# Fitting a minibinder to a DUF4367 domain

A β-sheet that mixes hydrophobic and charged side chains poses a chemical problem for any binder. Covering its nonpolar groups releases water, which is favorable, but covering its charges is costly unless they find partners. The DUF4367 domain-containing protein from Compostibacillus humi presented such a surface, bordered by acidic loops. A 72-residue minibinder was modelled against it, making contact mainly through its second helix and the following loop.

All structures and binding effects described here were predicted by computation, and none was measured.

Target sequence: MDKAKEIFQDETPVNVNYEAEDFSLYVPKRFDINSADEHNVILQDGDQKYIVFYNELEDSRSKLHYNEAKTIGTLAFEAFEDEGKFGYIRIMPDEGEGYEIQVGIGGVKITTLTKKGNMEKDAEEMMNIAKSIVANS

Starting binder: QEEVFSARMTDKQFMEFLERKIEKIRQSDYSEEIKEKRIENLISELITLYVVLKEMREKGGFPFEDDEEEEQ

A model of the two together, with the target as the first chain:
């Protein structure tokens, strides 16, 4: 949680290195592109996949995904806001020892299933990816 | 409660959830052009999320325990 907030607040630019159809994003070197279409990029690290969803109808300050993410039984649910963007992280229990992490900034939402030992690293990387996303010209 | 997506939904539950979300957009005050765009985005978002999360769950887990072998 604190690491995700720190990354959200960091003003250092995150440079894009992959151009999907309607948006571009930063893809960490350890990830492969599993698939991509107009709204989704599926990143893969081994058997773990990260679903990057881009909603072009919502700007960087949109709370739409945050409001839709509210539910009972969250382990963590925290919002972040600065002058130019609105972000959040939600952590839910999943089956067994698994967890669902969802990170959002405005019209961007990234979701994965992970294990407890990877949660901090996943949250950190997902926030970096989310903040890098820009619409293509 | 039924307004919240879950990858644990059965296919039938998911399709019913998706239809309810589409119908809410159809009944909104948006223009017909914006309704069409929002429905397209909703379908893309939820089908992708549902399919990918179910696939990950069907594999029964992730190989995130390999680091333990190096210390033992």
């Amino acid at each position: 949680m604190d690491k995700a907030k720190e990354i959200f607040q960091d003003e250092t630019p995150v440079n894009v290195n992959y151009e999907a159809e309607d948006f571009s994003l930063y893809v960490p070197k350890r990830f492969d592109i599993n698939s991509a279409d107009e709204h989704n990029v599926i990143l893969q690290d081994g058997d773990q996949k990260y679903i990057v969803f881009y909603n072009e109808l919502e700007d960087s300050r949109s709370k739409l995904h945050y409001n839709e993410a509210k539910t009972i039984g969250t382990l963590a649910f925290e919002a972040f806001e600065d002058e130019g963007k609105f972000g959040y992280i939600r952590i839910m229990p999943d089956e067994g020892e698994g967890y669902e992490i969802q990170v959002g900034i405005g019209g961007v939402k990234i979701t994965t299933l992970t294990k407890k030992g990877n949660m901090e690293k996943d949250a950190e990387e997902m926030m970096n990816i989310a903040k890098s996303i820009v619409a293509n010209s | 409660q039924e307004e919240v997506f879950s990858a644990r939904m059965t296919d039938k539950q998911f399709m019913e959830f998706l239809e309810r979300k589409i119908e809410k957009i159809r009944q909104s005050d948006y223009s017909e052009e914006i309704k069409e765009k929002r429905i397209e985005n909703l379908i893309s978002e939820l089908i992708t999320l549902y399919v990918v999360l179910k696939e990950m769950r069907e594999k029964g887990g992730f190989p995130f325990e390999d680091d333990e072998e190096e210390e033992q």

Each variant was built from and compared with the template, meaning the best design so far. Edits always refer to the binder, and target residues are identified as such.

## 1. Leu49Glu and Phe64Tyr

The variant carrying Leu49Glu and Phe64Tyr ranked about level with the template, the starting design. In the second helix, Leu49 had rested on target Thr111. Glutamate hydrogen-bonded to that threonine, touched target Ile51 and formed a salt bridge with target Lys109. In the following loop, Tyr64 lost the phenylalanine's contacts with target Lys115 and Asn118. The new polar contacts brought no net gain, and neither edit was kept.

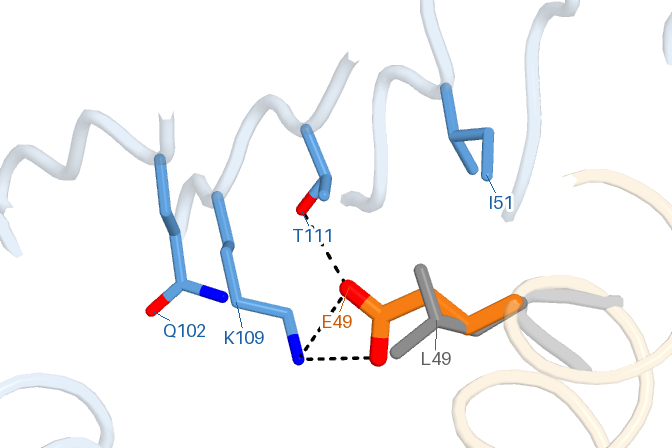
Leu49Glu beside target Ile51, Lys109 and Thr111, with the old side chain gray, the new one orange and target residues blue. Throughout, dashed lines are the polar contacts of just the one model drawn; the text counts only contacts that most of the models share.

## 2. Glu45Ala, Leu49Phe and Phe62Thr

Together, Glu45Ala, Leu49Phe and Phe62Thr were expected to reduce affinity greatly. Alanine still touched target Phe53 but gave up the salt bridge from Glu45 to target Lys109. In the loop, threonine lost the hold of Phe62 on target Leu113, Thr114 and Lys115. Either loss could have mattered, as could the bulk of Phe49 against target Ile51 and Thr111.

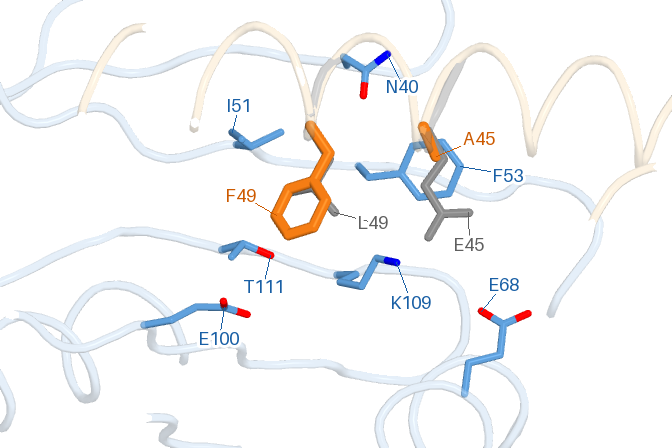
Glu45Ala and Leu49Phe with target Ile51, Phe53, Lys109 and Thr111.

## 3. Glu40Lys and Lys59Glu

Two charge reversals in the second helix, Glu40Lys and Lys59Glu, left the ranking essentially unchanged. Glu40 had lain near the like charge of target Glu38, and lysine turned this into a salt bridge. Position 59 had no steady contact either way. Water screens exposed charges, which may explain why the new pair earned so little.

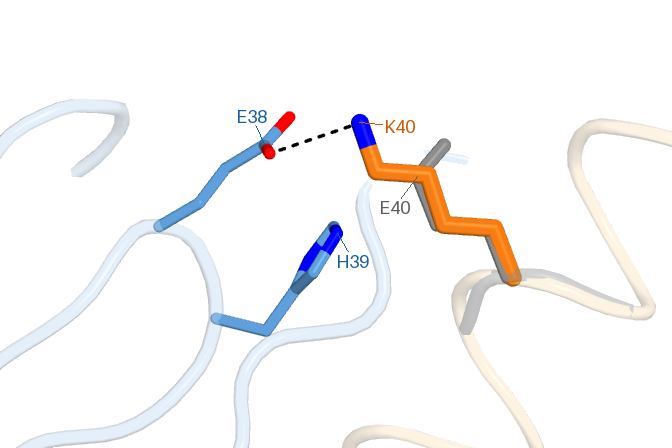
Glu40Lys near target Glu38 and His39.

## 4. Arg38Gln, Leu49Tyr and Met56Leu

With Arg38Gln, Leu49Tyr and Met56Leu, the design ranked worse. Gln38 stayed against target Leu57 but lost the salt bridge to target Glu58. Met56 had stretched across target Gln48, Lys49 and Leu113, whereas the shorter, branched leucine reached only Lys49. Tyr49 hydrogen-bonded to target Glu100, but binder Leu53 lost contact with target Ile51 and Thr111. Poorer packing along the sheet was a plausible cause.

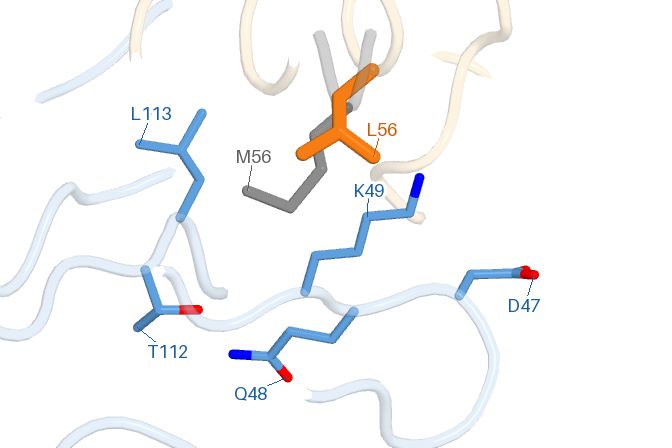
Met56Leu with target Gln48, Lys49 and Leu113.

## 5. Glu45Asp and Phe64Met

Glu45Asp and Phe64Met made little difference to predicted affinity. Although shorter than glutamate, aspartate preserved the salt bridge to target Lys109 and the contact with target Phe53. Met64 found no steady partner. Position 45 apparently tolerated a shorter side chain that kept the charge.

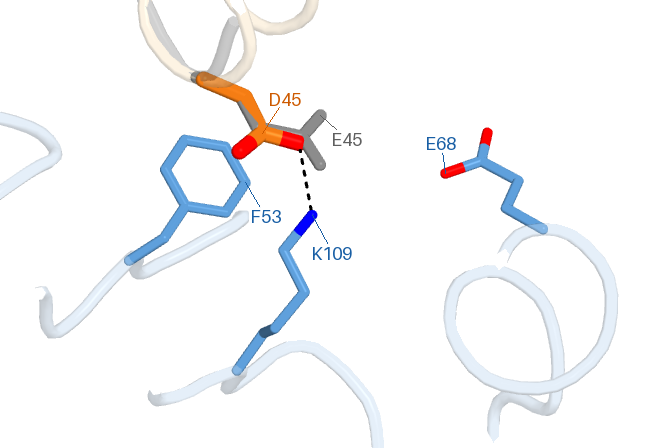
Edit Glu45Asp among target Phe53, Glu68 and Lys109.

## 6. Asp29Gly, Lys59Glu and Phe62Trp

The combination of Asp29Gly, Lys59Glu and Phe62Trp ranked much as the template did. Neither loop position 29 nor helix position 59 engaged the target steadily. Trp62 no longer reached target Lys115 but still covered target Leu113 and Thr114, suggesting that another broad aromatic ring could stand in for phenylalanine.

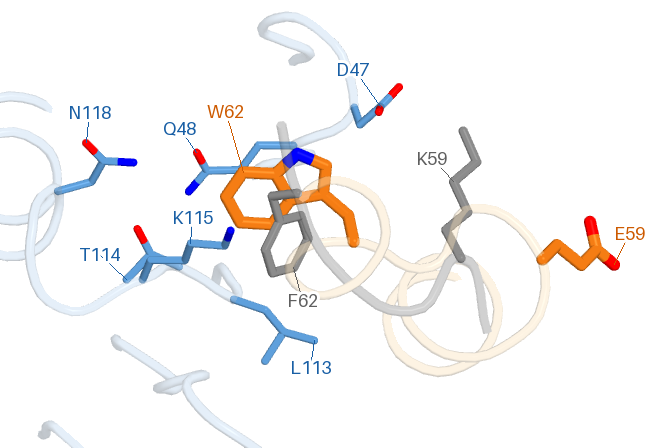
Phe62Trp and Lys59Glu, with target Gln48, Leu113, Thr114 and Lys115.

## 7. Val4Leu and Glu45Ile

After Val4Leu and Glu45Ile, the design ranked far worse. No reliable binding arrangement emerged, so the new contacts were unknown. In the template, Val4 near the N-terminus touched target Thr71, and Glu45 paired with target Lys109. Isoleucine cannot balance that lysine's charge, a likely liability, although the edit at position 4 could not be excluded.

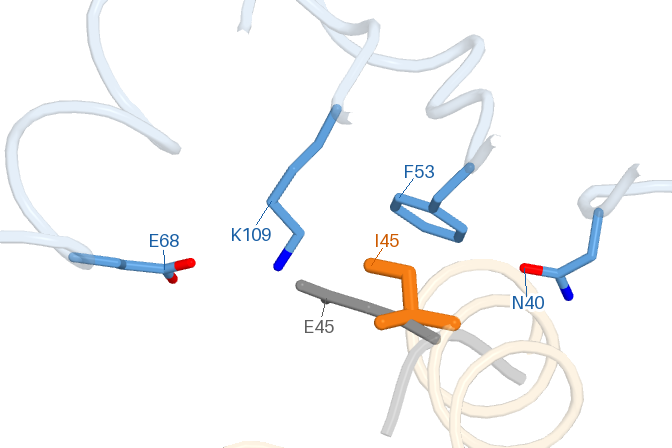
Glu45Ile laid onto the template's pose, near target Phe53, Glu68 and Lys109.

## 8. Arg38Ala and Arg57Leu

Removing two arginines from the second helix, through Arg38Ala and Arg57Leu, had no clear effect on the ranking. The salt bridges to target Glu58 and Asp94 disappeared. Ala38 only grazed target Leu57, and the new leucine stayed against target Leu113. Both bridges seemed dispensable, though binder Lys37 may have compensated by pairing with target Glu38 and Glu56.

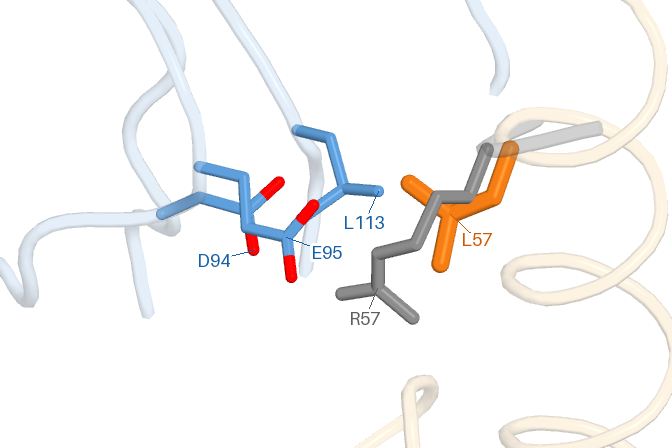
Arg57Leu beside target Asp94, Glu95 and Leu113.

## 9. Leu49Glu and Arg57Ala

Pairing Leu49Glu with Arg57Ala was expected to leave affinity about the same. Glu49 again engaged target Ile51, Lys109 and Thr111. Ala57 gave up target Asp94 and Glu95 and scarcely reached target Leu113, which binder Phe62 also stopped touching. Gains and losses may have cancelled, or each may have been small.

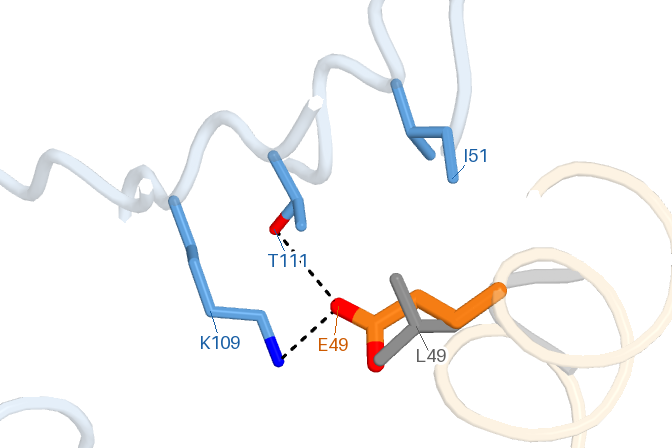
Leu49Glu with target Ile51, Lys109 and Thr111.

## 10. Arg38Leu, Leu49Ile and Phe62Asn

Arg38Leu, Leu49Ile and Phe62Asn gave a variant that ranked worse. Leu38 kept the contact with target Leu57 without the salt bridge, and Ile49 touched target Ile51 in place of Thr111. Asn62, like threonine before it, had no steady contact. Since the bridge from Arg38 had proved expendable in variant 8, the missing aromatic ring was a stronger suspect.

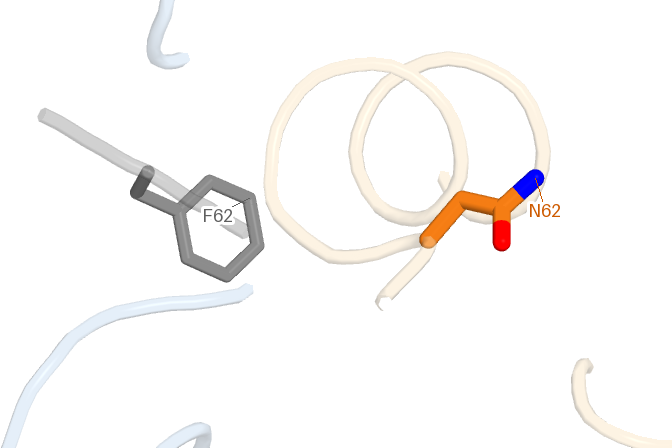
Phe62Asn, with the old binder laid onto the new pose and no target residue close enough to draw.

## 11. Glu40Gln and Lys59Asp

With Glu40Gln and Lys59Asp, predicted affinity hardly moved. Neutral glutamine removed the like-charge pairing with target Glu38, and neither new residue held a steady contact. Together with variant 3, this suggested that the repulsion at position 40 cost little.

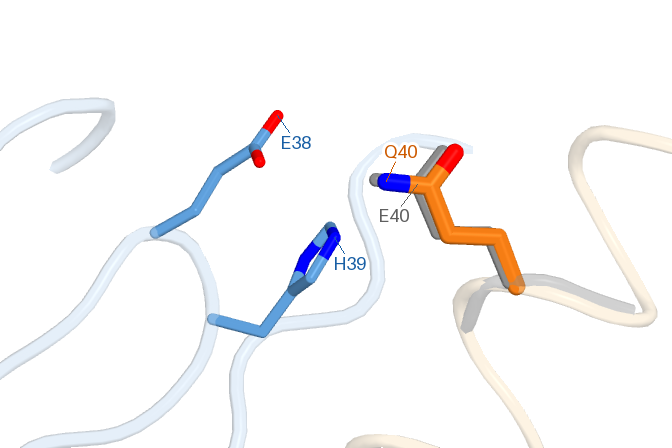
Glu40Gln near target Glu38 and His39.

## 12. Glu45Val and Met56Trp

Glu45Val and Met56Trp were expected to reduce affinity sharply. The model could not place this binder with confidence. Valine removed the charge that had faced target Lys109, while tryptophan put a rigid ring where flexible methionine had fitted among target Gln48, Lys49 and Leu113. Either could have disrupted binding, but every nonpolar replacement of Glu45 so far had accompanied a large decline.

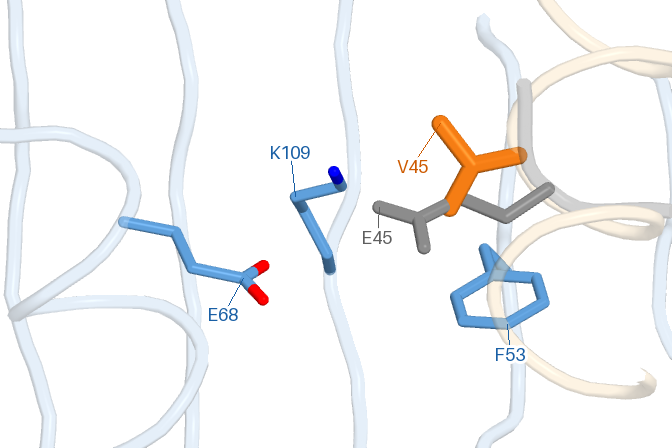
Glu45Val laid onto the template's pose, with target Phe53, Glu68 and Lys109.

## 13. Glu40Asp and Phe64Val

The variant with Glu40Asp and Phe64Val ranked neither better nor worse. Asp40 no longer sat close to target Glu38, and Val64 lost the contacts with target Lys115 and Asn118. As with tyrosine and methionine, the result implied that the ring of Phe64 contributed little.

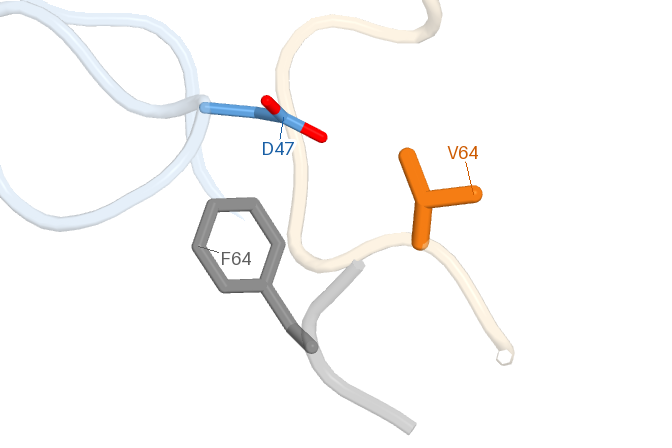
Phe64Val near target Asp47, with the old binder laid onto the new pose.

## 14. Arg57Ala, Phe62Trp and Phe64Val

Combining Arg57Ala, Phe62Trp and Phe64Val left the ranking about where it was. Ala57 lost the bridge to target Asp94 and Val64 had no steady partner, but Trp62 lay across target Leu113, Thr114 and Lys115. An aromatic at position 62 appeared sufficient to secure this end of the interface. The starting design remained the template.

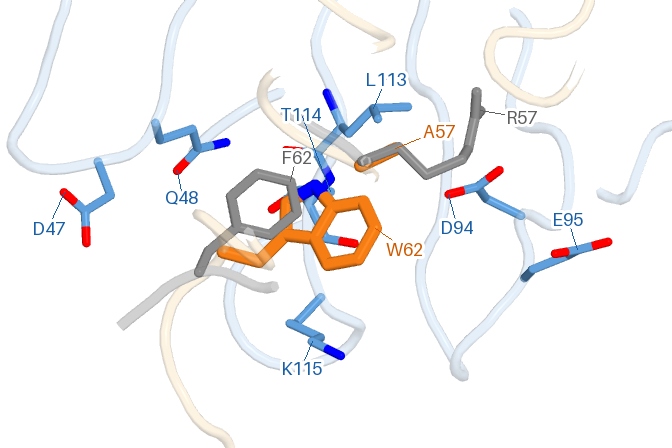
Phe62Trp and Arg57Ala with target Asp94, Glu95, Leu113, Thr114 and Lys115.

## 15. Ile34Met, Asn41Val and Leu49Glu

Ile34Met, Asn41Val and Leu49Glu, all in the second helix, were expected to enhance affinity. Met34 reached target Leu57, whereas isoleucine had made no steady contact. Asn41 had hydrogen-bonded to target His39, Asn55 and Glu56; valine instead nestled against target Phe53, Asn55 and Leu57. Glu49 again bonded to target Lys109 and Thr111, despite the like charge of target Glu100 nearby.

Because Leu49Glu had brought no gain in earlier combinations, the added nonpolar contact around target Phe53 and Leu57 was the likelier explanation. Hydrogen bonds at an interface largely replace bonds to water, so exchanging them for hydrophobic burial can pay. No edit was isolated, and all three entered the new template.

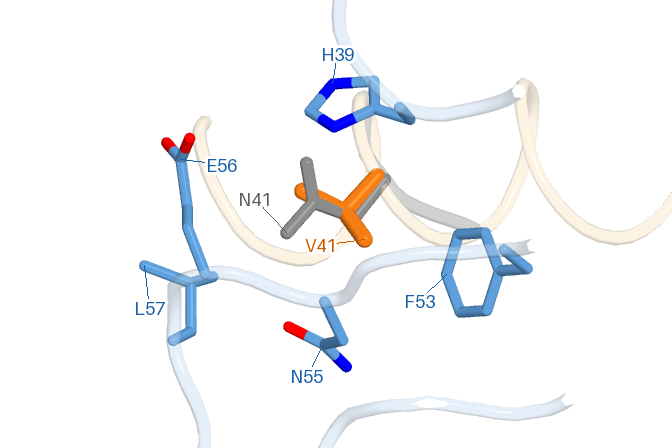
Asn41Val among target His39, Phe53, Asn55, Glu56 and Leu57.

## 16. Glu2Asn and Ala7His

Adding Glu2Asn and Ala7His to the N-terminal loop produced a design that ranked better. Neither original residue had steadily touched the target, nor did Asn2. His7 hydrogen-bonded to target Asp94 and leaned on target Leu113, its polar ring suiting both neighbors. Binder Arg8 gained a salt bridge to Asp94 as Arg57 lost its own. Histidine offered the more direct explanation, although removing a negative charge near an acidic target might also have helped. Both edits were carried forward.

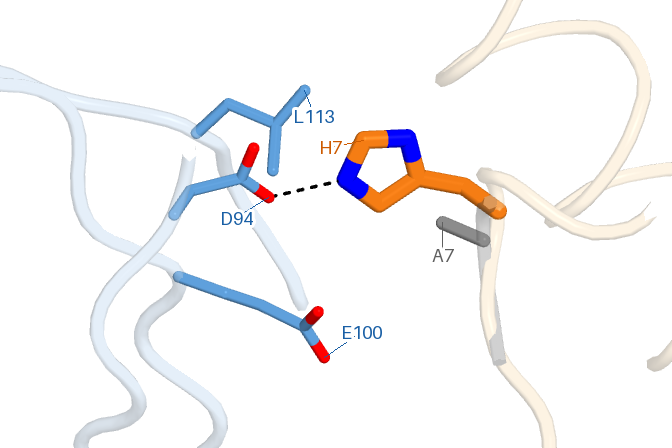
Ala7His with target Asp94, Glu100 and Leu113.

## 17. Val41Ile and Asp66Glu

Val41Ile and Asp66Glu brought no appreciable change in predicted affinity. Isoleucine kept the valine's contacts and added target His39. In the C-terminal loop, Asp66 had only brushed target Lys115. Glutamate lay along target Lys115 and Lys116 and hydrogen-bonded to the nearby target backbone, but also approached the like charge of target Glu97. The extra contacts did not improve the design, and the template stood.

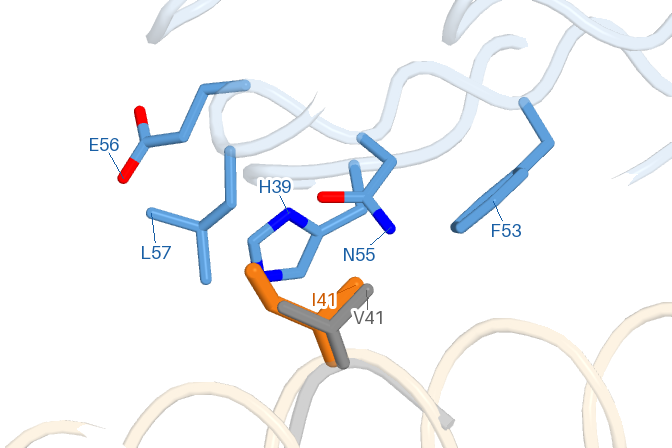
Val41Ile with target His39, Phe53, Asn55 and Leu57.

## 18. Leu53Phe, Gly60Ala and Asp67Lys

The variant bearing Leu53Phe, Gly60Ala and Asp67Lys ranked worse. The new phenylalanine kept the leucine's contacts with target Ile51 and Leu113 and added target Thr111 and Thr112. In the loop, Ala60 pressed closer to target Asp47, while position 67 remained unengaged. However, binder Glu49 lost its hydrogen bond to target Thr111, and binder Glu55 its bridge to target Lys49. The larger ring may have displaced the helix, or the loop may have needed the flexibility of glycine.

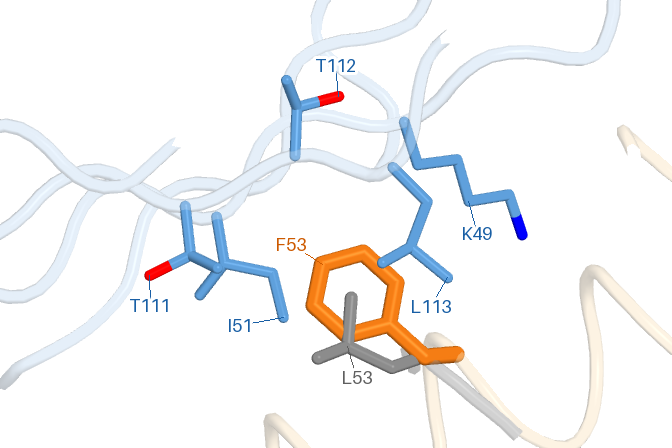
Leu53Phe against target Ile51, Thr111, Thr112 and Leu113.

## 19. Arg38His, Glu45Gln and Glu49Arg

Arg38His, Glu45Gln and Glu49Arg were expected to reduce affinity. His38 still touched target Leu57 but lost the hydrogen bond to its backbone and the bridge to target Glu58. Gln45 offered target Lys109 a hydrogen bond in place of a salt bridge. Arg49 paired with target Glu100 but sat near the positive charges of target Arg90 and Lys109. Leaving that lysine without an acidic partner probably contributed to the decline.

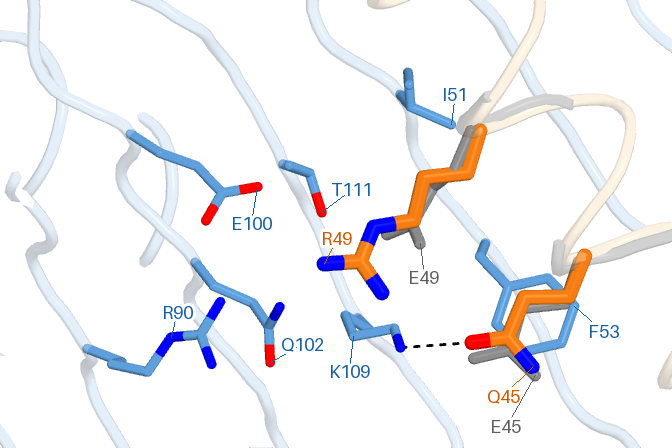
Glu49Arg and Glu45Gln with target Phe53, Arg90, Glu100 and Lys109.

## What the target wants from a binder

The best design was variant 16, carrying Glu2Asn, Ala7His, Ile34Met, Asn41Val and Leu49Glu. It ranked far better than the start, and its interface was predicted with confidence.

Final binder: QNEVFSHRMTDKQFMEFLERKIEKIRQSDYSEEMKEKRIEVLISELITEYVVLKEMREKGGFPFEDDEEEEQ

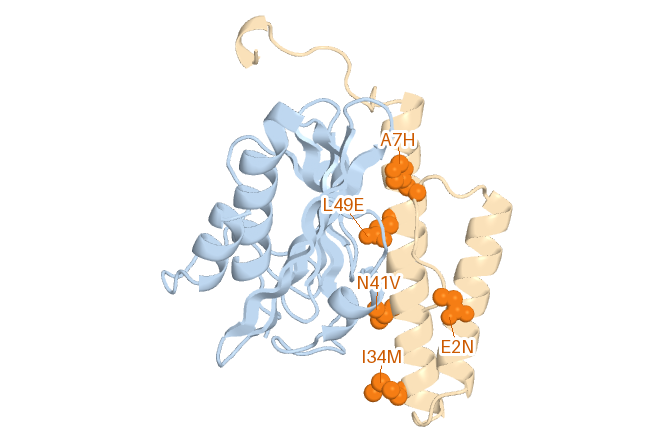
The final complex, with the target pale blue, the binder pale orange and side chains that differ from the start as orange spheres.

Since edits always came in groups, preferences at single positions remained inferences. The predictions favored an acid at binder position 45, either glutamate or aspartate, to pair with target Lys109. Glutamate at 49 could join that pairing. They also favored valine or isoleucine at 41 against target Phe53 and Leu57, with methionine at 34 alongside.

Farther along the sheet, the better-ranked designs kept Leu53 against target Ile51 and Leu113, flexible Met56 beside target Gln48 and Lys49, and phenylalanine or tryptophan at 62 over target Leu113 and Thr114. Histidine at 7 suited the junction of target Asp94 and Leu113. Positions 40, 57, 59 and 64 tolerated varied side chains, and adjusting peripheral charges there gained little.

The predictions argued against an uncharged residue at 45 and a small polar one at 62. With less certainty, they disfavored aromatic, branched isoleucine or positive replacements at 49, extra bulk at 53, and leucine or tryptophan at 56.